The target is a DUF1798 domain-containing protein from Staphylococcus.

Target sequence: MPNSLLDLNEQIFHRFNLAKEGRVFDFHDEIEPFVHHVDEMMLYLHDKQSQICALPYFNDHKLQQLIKLIEEVSVECHYLSTSKKLFLEKMKVIHHDLTYIQQKGGLPHV

Starting nanobody (VHH), numbered sequentially along the chain: DVQLQESGGGLVQAGGSLRLSCAASGSIDDFFYIGWWRQAPGKEREFVARIFLGDIIELADSVKGRFTISIDSAENTLALQMNRLKPEDTAVYYCFASNAREYWGQGTQVTVSS

Backbone model:
Amino acid sequence: MPNSLLDLNEQIFHRFNLAKEGRVFDFHDEIEPFVHHVDEMMLYLHDKQSQICALPYFNDHKLQQLIKLIEEVSVECHYLSTSKKLFLEKMKVIHHDLTYIQQKGGLPHV
Amino acid sequence: DVQLQESGGGLVQAGGSLRLSCAASGSIDDFFYIGWWRQAPGKEREFVARIFLGDIIELADSVKGRFTISIDSAENTLALQMNRLKPEDTAVYYCFASNAREYWGQGTQVTVSS
Repeated sequence: MPNSLLDLNEQIFHRFNLAKEGRVFDFHDEIEPFVHHVDEMMLYLHDKQSQICALPYFNDHKLQQLIKLIEEVSVECHYLSTSKKLFLEKMKVIHHDLTYIQQKGGLPHV
Repeated sequence: DVQLQESGGGLVQAGGSLRLSCAASGSIDDFFYIGWWRQAPGKEREFVARIFLGDIIELADSVKGRFTISIDSAENTLALQMNRLKPEDTAVYYCFASNAREYWGQGTQVTVSS
């Protein structure tokens, strides 16, 4: 499913593995376009804000924190210096929240 | 390229136990998802269990309380412990892994006799 947020999260993890294996990503050709695409996908979450924030475990603050985490990992995944422990903790929170929104919010392509 | 090889299938009486193992050629810690699916004759392949990022476990409702999934990082293997087996658990069990691409093992037959 192209452009789903759960698929994006898997692509973020794949880039993280490449960076840990020594891949050096080019900023203009690889990092900037990827982060731009992530920013465009965050517009989807903003567009669905009322629907998401009506769910029991969500509110404006929790949605803002989710968006912040996604934006952070989308940059951090490109660098060998990124802490594996902290990065994976963020990825687990993101996956939990996106799965909740998909299943409980009726948004199957999140 | 990653290769997955299942073992531990066989014939067992209802109520019995089996332990499946899956050996991976690449590091098991590098997968976004790793887990098990099964396919009974004439049916579509169905989800059984998976581990997300080596930590978060998801099980199909039909196997909760009976099956346990685990990773042995030192042996680089994935395991499925199947207890209180029922004839309905009879299927070919497939090891599955995903990280941008999907990888499937060849499958191992589990047959539960009544």

Every structure here, and the effect of every sequence change, is computed rather than measured.

Would replacing the starting design with the F31H variant improve binding?

Prediction: No, it is a lateral change. The binder's Phe31, in CDR1, only grazes the target's Phe13, and histidine does the same. The binder's Asp30 no longer sits close to the target's like-charged Glu21, but this brings no clear benefit. The starting design remains the incumbent.

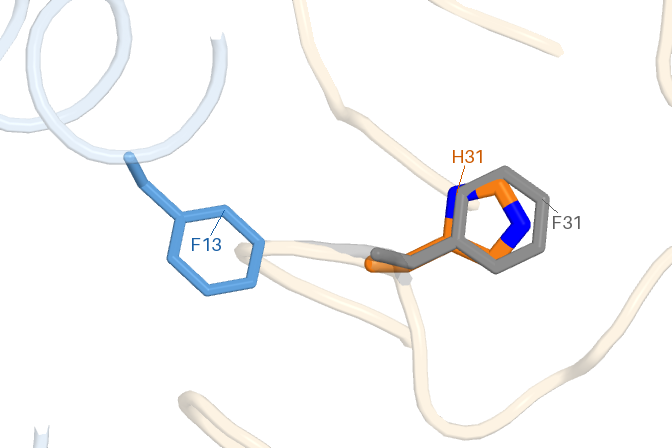
F31H beside the target's Phe13, with the old side chain gray, the new one orange and the target blue. Throughout, dashed lines are the polar contacts of just the one model drawn; the discussion ignores those that don't recur across predictions.

What does S98P do to the binder's affinity?

Prediction: It lowers it sharply. Ser98, in CDR3, hydrogen bonds to the target's Glu10, whereas the proline variant cannot be placed on the target with confidence. Proline has no hydrogen to donate and restricts the backbone, and either could explain the loss. Serine stays.

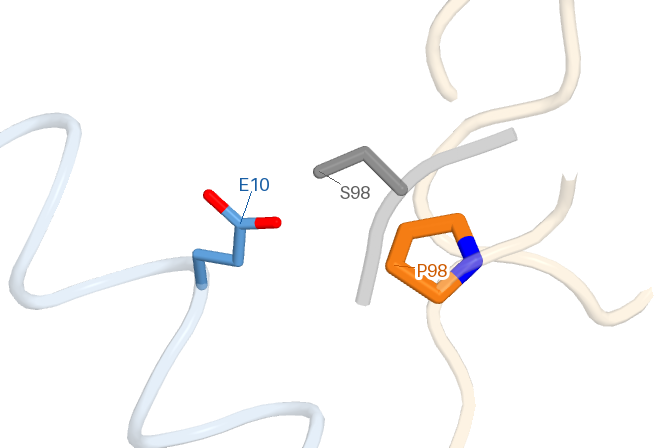
S98P with the target's Glu10.

What verdict does A100N earn?

Prediction: Unfavourable; binding goes down. Ala100, in CDR3, rests against the target's His14 and bonds to its Glu10 through the backbone. Asparagine keeps the His14 contact but loses the bond. The binder's Leu53 also leaves the target's Lys92, and its Asn99 leaves Phe13, suggesting that the larger side chain shifts the fit. The swap is dropped.

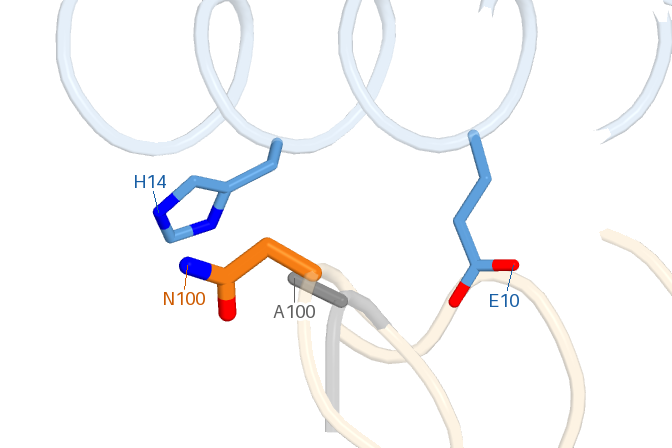
A100N with the target's Glu10 and His14.

Would the L53M variant improve on the incumbent?

Prediction: No, it is a major setback. Leu53, in CDR2, nestles against the target's Phe13 and Lys92, and with methionine no reliable binding arrangement emerges. Both residues are hydrophobic, so the more flexible, unbranched chain may fill this spot less well, though no contacts are available to confirm that. Leucine stays.

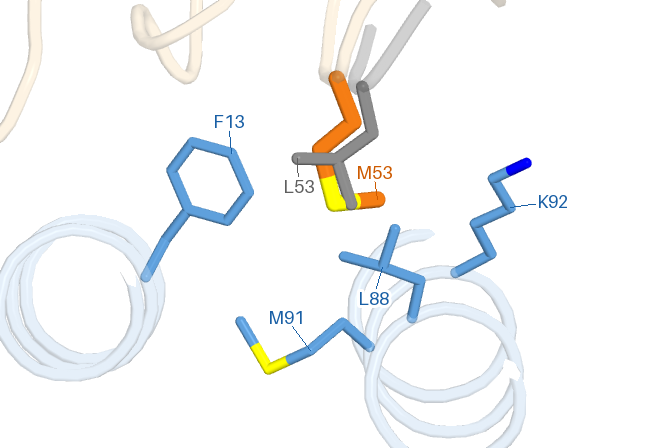
L53M among the target's Phe13, Leu88, Met91 and Lys92.

How does N99L affect affinity?

Prediction: It holds steady. The binder's Asn99, in CDR3, lies against the target's Phe13 and His14 and makes a backbone hydrogen bond to Glu10. Leucine, similar in size, preserves all of this, so the side-chain amide appears dispensable. The incumbent is unchanged.

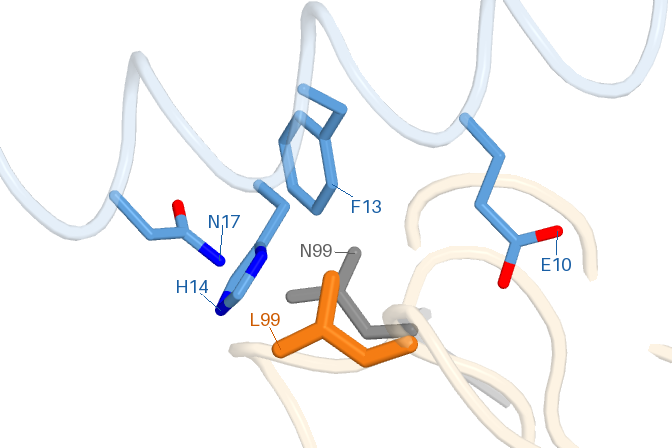
N99L with the target's Glu10, Phe13, His14 and Asn17.

What is the verdict on F32P?

Prediction: Strongly unfavourable; binding falls steeply. The ring of Phe32, in CDR1, spans the target's Asn9, Glu10, Phe13 and His95. With proline, the binder's placement becomes uncertain. The swap probably removes a broad packing surface and may also distort the loop. Phenylalanine stays.

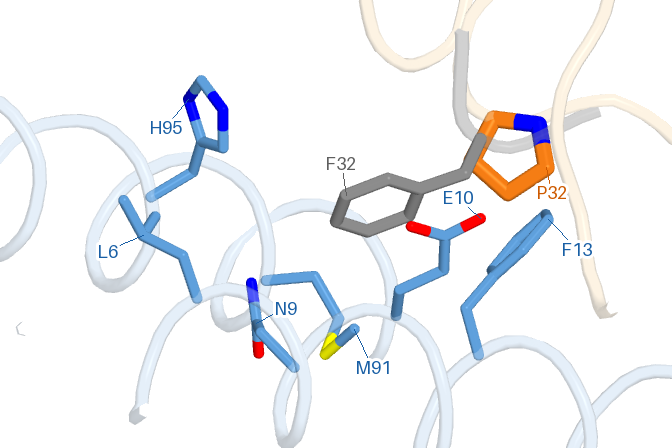
F32P laid onto the earlier design's pose, with the target's Leu6, Asn9, Glu10, Phe13, Met91 and His95.

Would the S98M variant bind better than the incumbent?

Prediction: No, it is a severe setback. Methionine removes the hydroxyl that the binder's Ser98 offers the target's Glu10, and no dependable complex results. Since methionine lacks proline's backbone restriction yet fares as badly, the position likely needs a small hydrogen-bond donor. The swap is discarded.

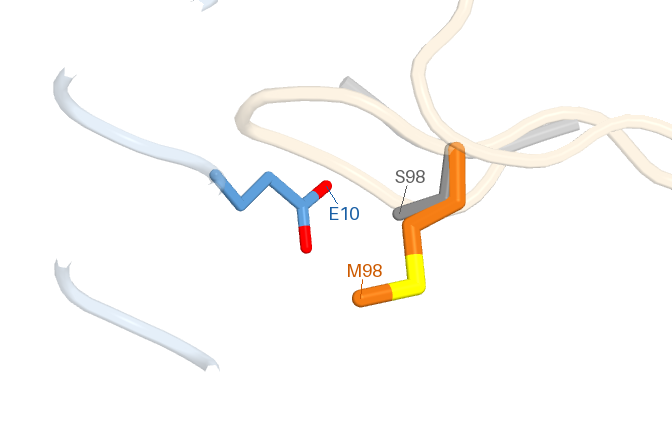
S98M laid onto the earlier design's pose, with the target's Glu10.

What does D30N do to affinity?

Prediction: It raises it. Asp30, in CDR1, makes a backbone hydrogen bond to the target's Asn17 but holds a negative charge near the target's Glu21. Asparagine has nearly the same shape and keeps the bond without the charge, so relief of repulsion is the likely cause. This variant becomes the incumbent.

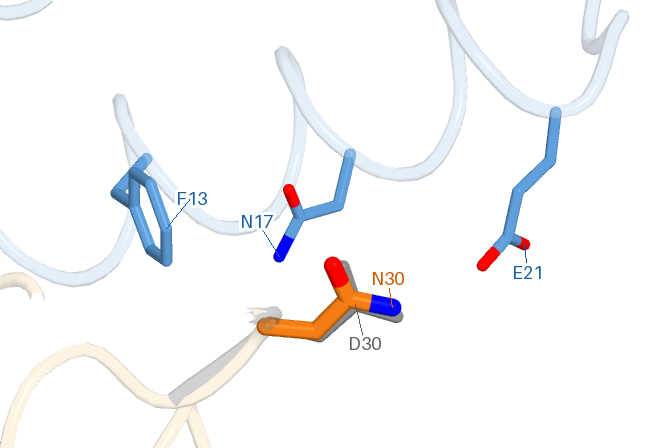
D30N with the target's Phe13, Asn17 and Glu21.

What verdict would you give F31L?

Prediction: Neutral; binding is flat. Leucine at binder position 31 brushes the target's Phe13 as lightly as phenylalanine does. With histidine also making little difference, this side chain seems peripheral to the interface. The D30N design carries on.

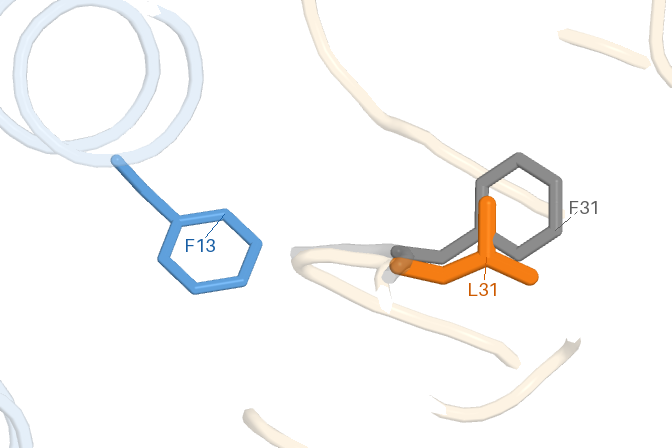
F31L beside the target's Phe13.

Would moving to the N99V variant improve binding?

Prediction: No, it is a sideways move. Valine gives up Asn99's contacts with the target's Glu10, Phe13 and His14 and leans on Asn17 instead. The binder's Tyr33 now meets Glu10, its Leu53 meets Leu88, and its Ser98 bonds to His14. However, its Asn30 loses the bond to Asn17, and its Asp55 loses both packing and a salt bridge with Lys92. Gains and losses apparently cancel, and the incumbent stands.

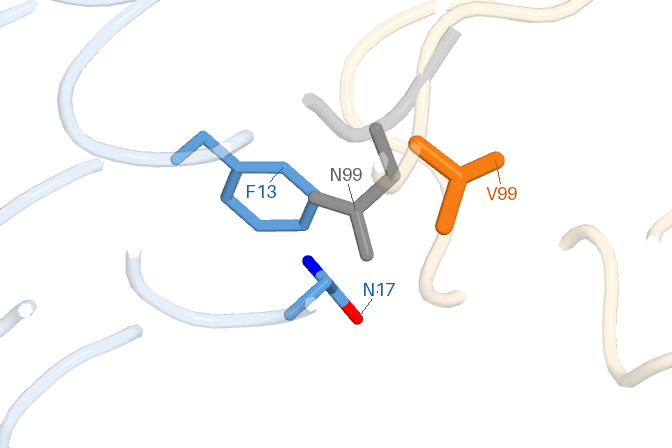
N99V with the target's Phe13 and Asn17, the old binder laid onto the new pose.

What happens to affinity with L53Y?

Prediction: Nothing meaningful. Tyrosine keeps Leu53's contacts with the target's Phe13 and Lys92 and extends to Met91 and His95, while the binder's Ile56 also reaches His95. In exchange, the binder's Tyr33 loses its hydrogen bond and packing with His95, and its Phe52 parts from Lys92. The ring seems to gain contact at its neighbours' expense, though it shows that extra bulk can be tolerated here. Leucine is retained.

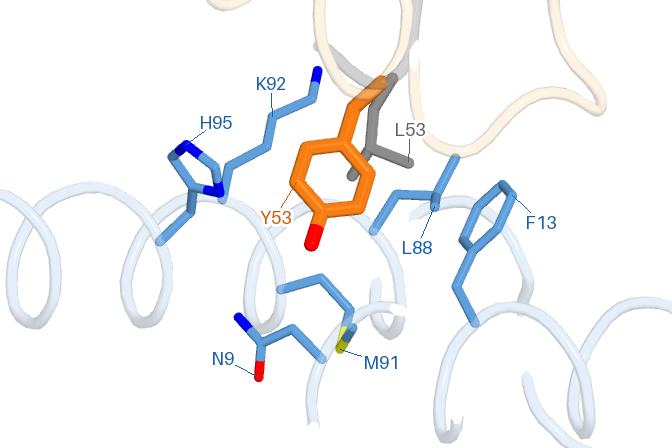
L53Y among the target's Asn9, Phe13, Leu88, Met91, Lys92 and His95.

How would you judge N99G?

Prediction: Strongly unfavourable; binding drops a long way. Glycine loses Asn99's packing on the target's Phe13 and His14, and its backbone bond to Glu10 fades to a faint touch. The binder's Ala100 loses its own bond to Glu10 too. Since leucine and valine are tolerated, a side chain may be needed both to pack and to steady the loop. Asparagine stays.

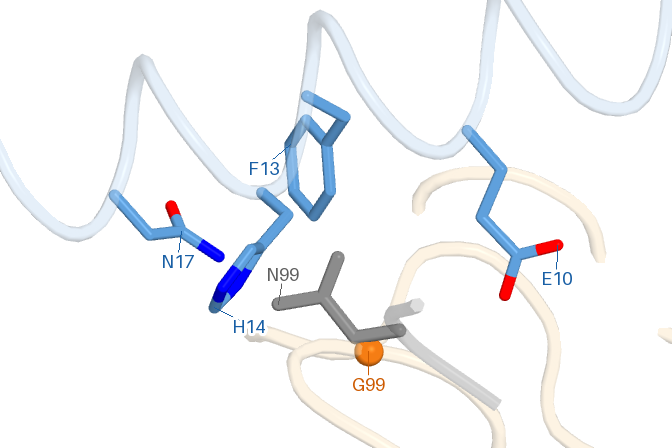
N99G with the target's Glu10, Phe13, His14 and Asn17.

Would the E58R variant be a step up from the incumbent?

Prediction: No, it is a large step down. Glu58, in CDR2, only skims the target's His95, and arginine skims Gln103 instead, while the binder's Phe32 gains contact with His95. These small changes do not explain the drop. A positive charge may be unwelcome on the side facing the target's Lys92 and His95. Glutamate stays.

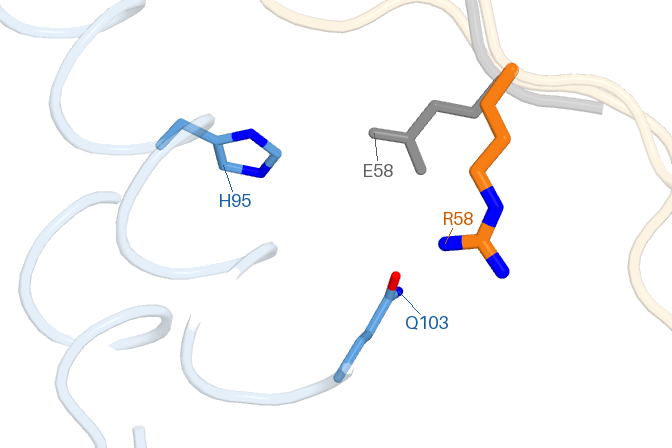
E58R with the target's His95 and Gln103.

What does F52V do to affinity?

Prediction: It raises it greatly. Phe52, in CDR2, presses on the target's Lys92 and His95, whereas valine touches only His95. The binder's Tyr33 loses its hydrogen bond to His95, but its Glu58 forms one there. Tyr33 also gains packing on the target's Glu10, and Leu53 on Met91. Removing the bulky ring plausibly lets these neighbours settle closer. This variant, carrying D30N and F52V, becomes the incumbent.

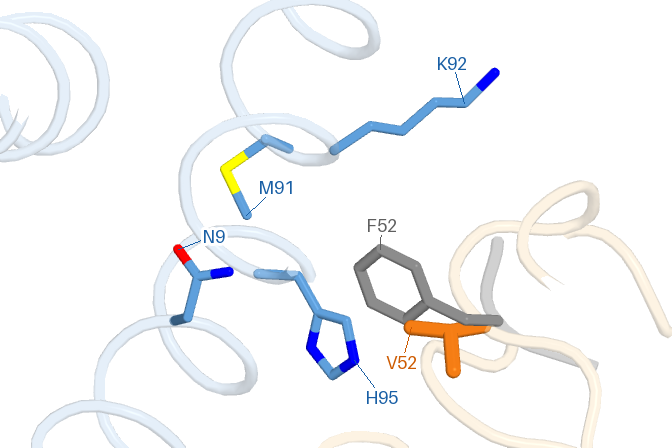
F52V with the target's Asn9, Met91, Lys92 and His95.

What verdict does L53R deserve?

Prediction: Strongly unfavourable; binding falls markedly. The binder's Leu53 now sits against the target's Phe13, Met91 and Lys92, and the arginine variant finds no convincing position. A positive charge is probably ill suited to a greasy patch bordered by lysine. Arginine also shares methionine's flexibility, unlike the more rigid, tolerated tyrosine. Leucine stays.

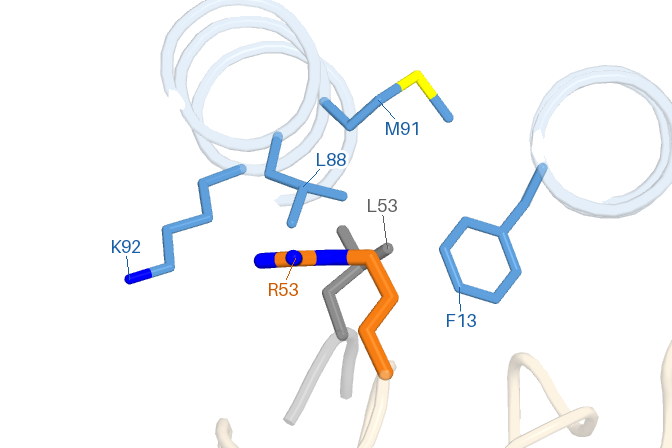
L53R among the target's Phe13, Leu88, Met91 and Lys92.

Would exchanging the incumbent for the N99T variant help binding?

Prediction: No, it comes out level. In the incumbent, Asn99 packs against the target's Phe13 and His14, hydrogen bonds to His14, and makes its backbone bond to Glu10. Threonine keeps only the backbone bond. That this costs so little suggests glycine's problem has more to do with loop flexibility than with lost packing. The incumbent is kept.

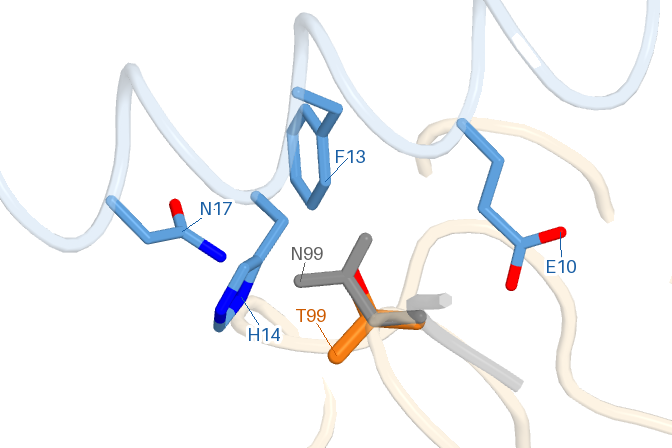
N99T with the target's Glu10, Phe13, His14 and Asn17.

What does I56Q do to the binder's affinity?

Prediction: It lowers it. Ile56, in CDR2, lies against the target's Lys92, and so does glutamine. The binder's Phe32 gains contact with His95, but its Asn99 loses the backbone bond to Glu10. Branched, nonpolar isoleucine may suit lysine's hydrocarbon stem better and so hold the binder in register. The swap is dropped.

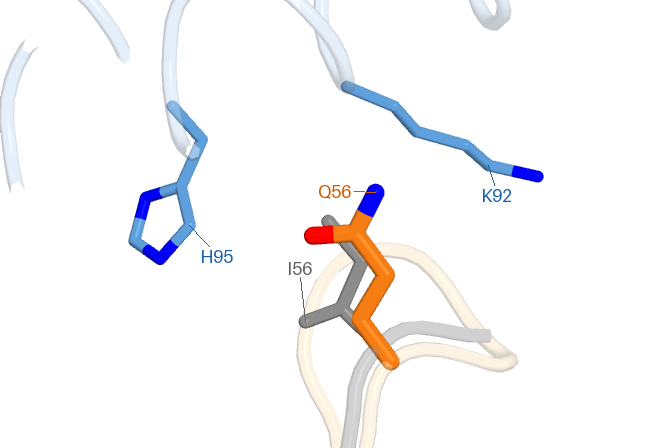
I56Q with the target's Lys92 and His95.

The best design overall carries D30N and F52V. Its modelled interface is confident, and it is predicted to bind far better than the starting design.

Final sequence: DVQLQESGGGLVQAGGSLRLSCAASGSIDNFFYIGWWRQAPGKEREFVARIVLGDIIELADSVKGRFTISIDSAENTLALQMNRLKPEDTAVYYCFASNAREYWGQGTQVTVSS

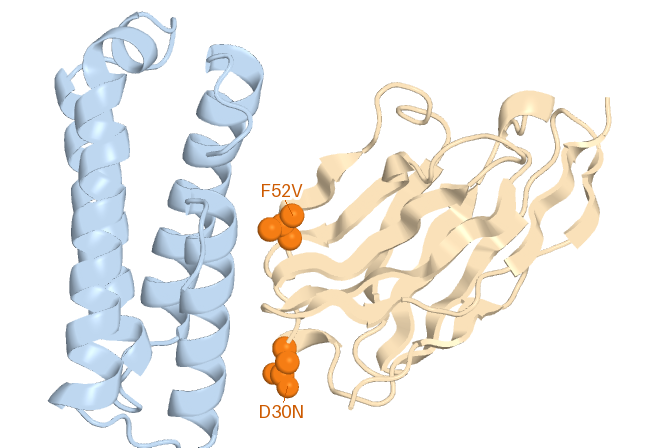
The final complex, with the target pale blue, the binder pale orange and the side chains that differ from the start as orange spheres.

The predictions favour a binder that engages two neighbouring helical patches on this target. On the first, the target's Glu10 takes hydrogen bonds from the binder's Ser98 and from the backbone at 99 and 100. That favours serine at 98, a small residue such as alanine at 100, and a side chain at 99, where asparagine, leucine, valine and threonine all serve. Neutral asparagine is preferred to aspartate at binder position 30, near the target's Glu21, while position 31 is permissive.

The binder's Phe32 and Tyr33 supply aromatic packing across the target's Asn9, Glu10, Phe13 and His95, linking the patches. On the second, around the target's Met91, Lys92 and His95, the models favour compact valine at binder position 52, leucine or tyrosine at 53, and isoleucine at 56. Acidic residues complete the fit, with the binder's Asp55 pairing with Lys92 and its Glu58 bonding to His95.

The predictions argue against proline at binder positions 32 and 98, glycine at 99, larger side chains at 98 and 100, long flexible ones at 53, glutamine at 56 and arginine at 58. They also suggest that a bigger side chain is not necessarily better, since the largest gain comes from trimming one.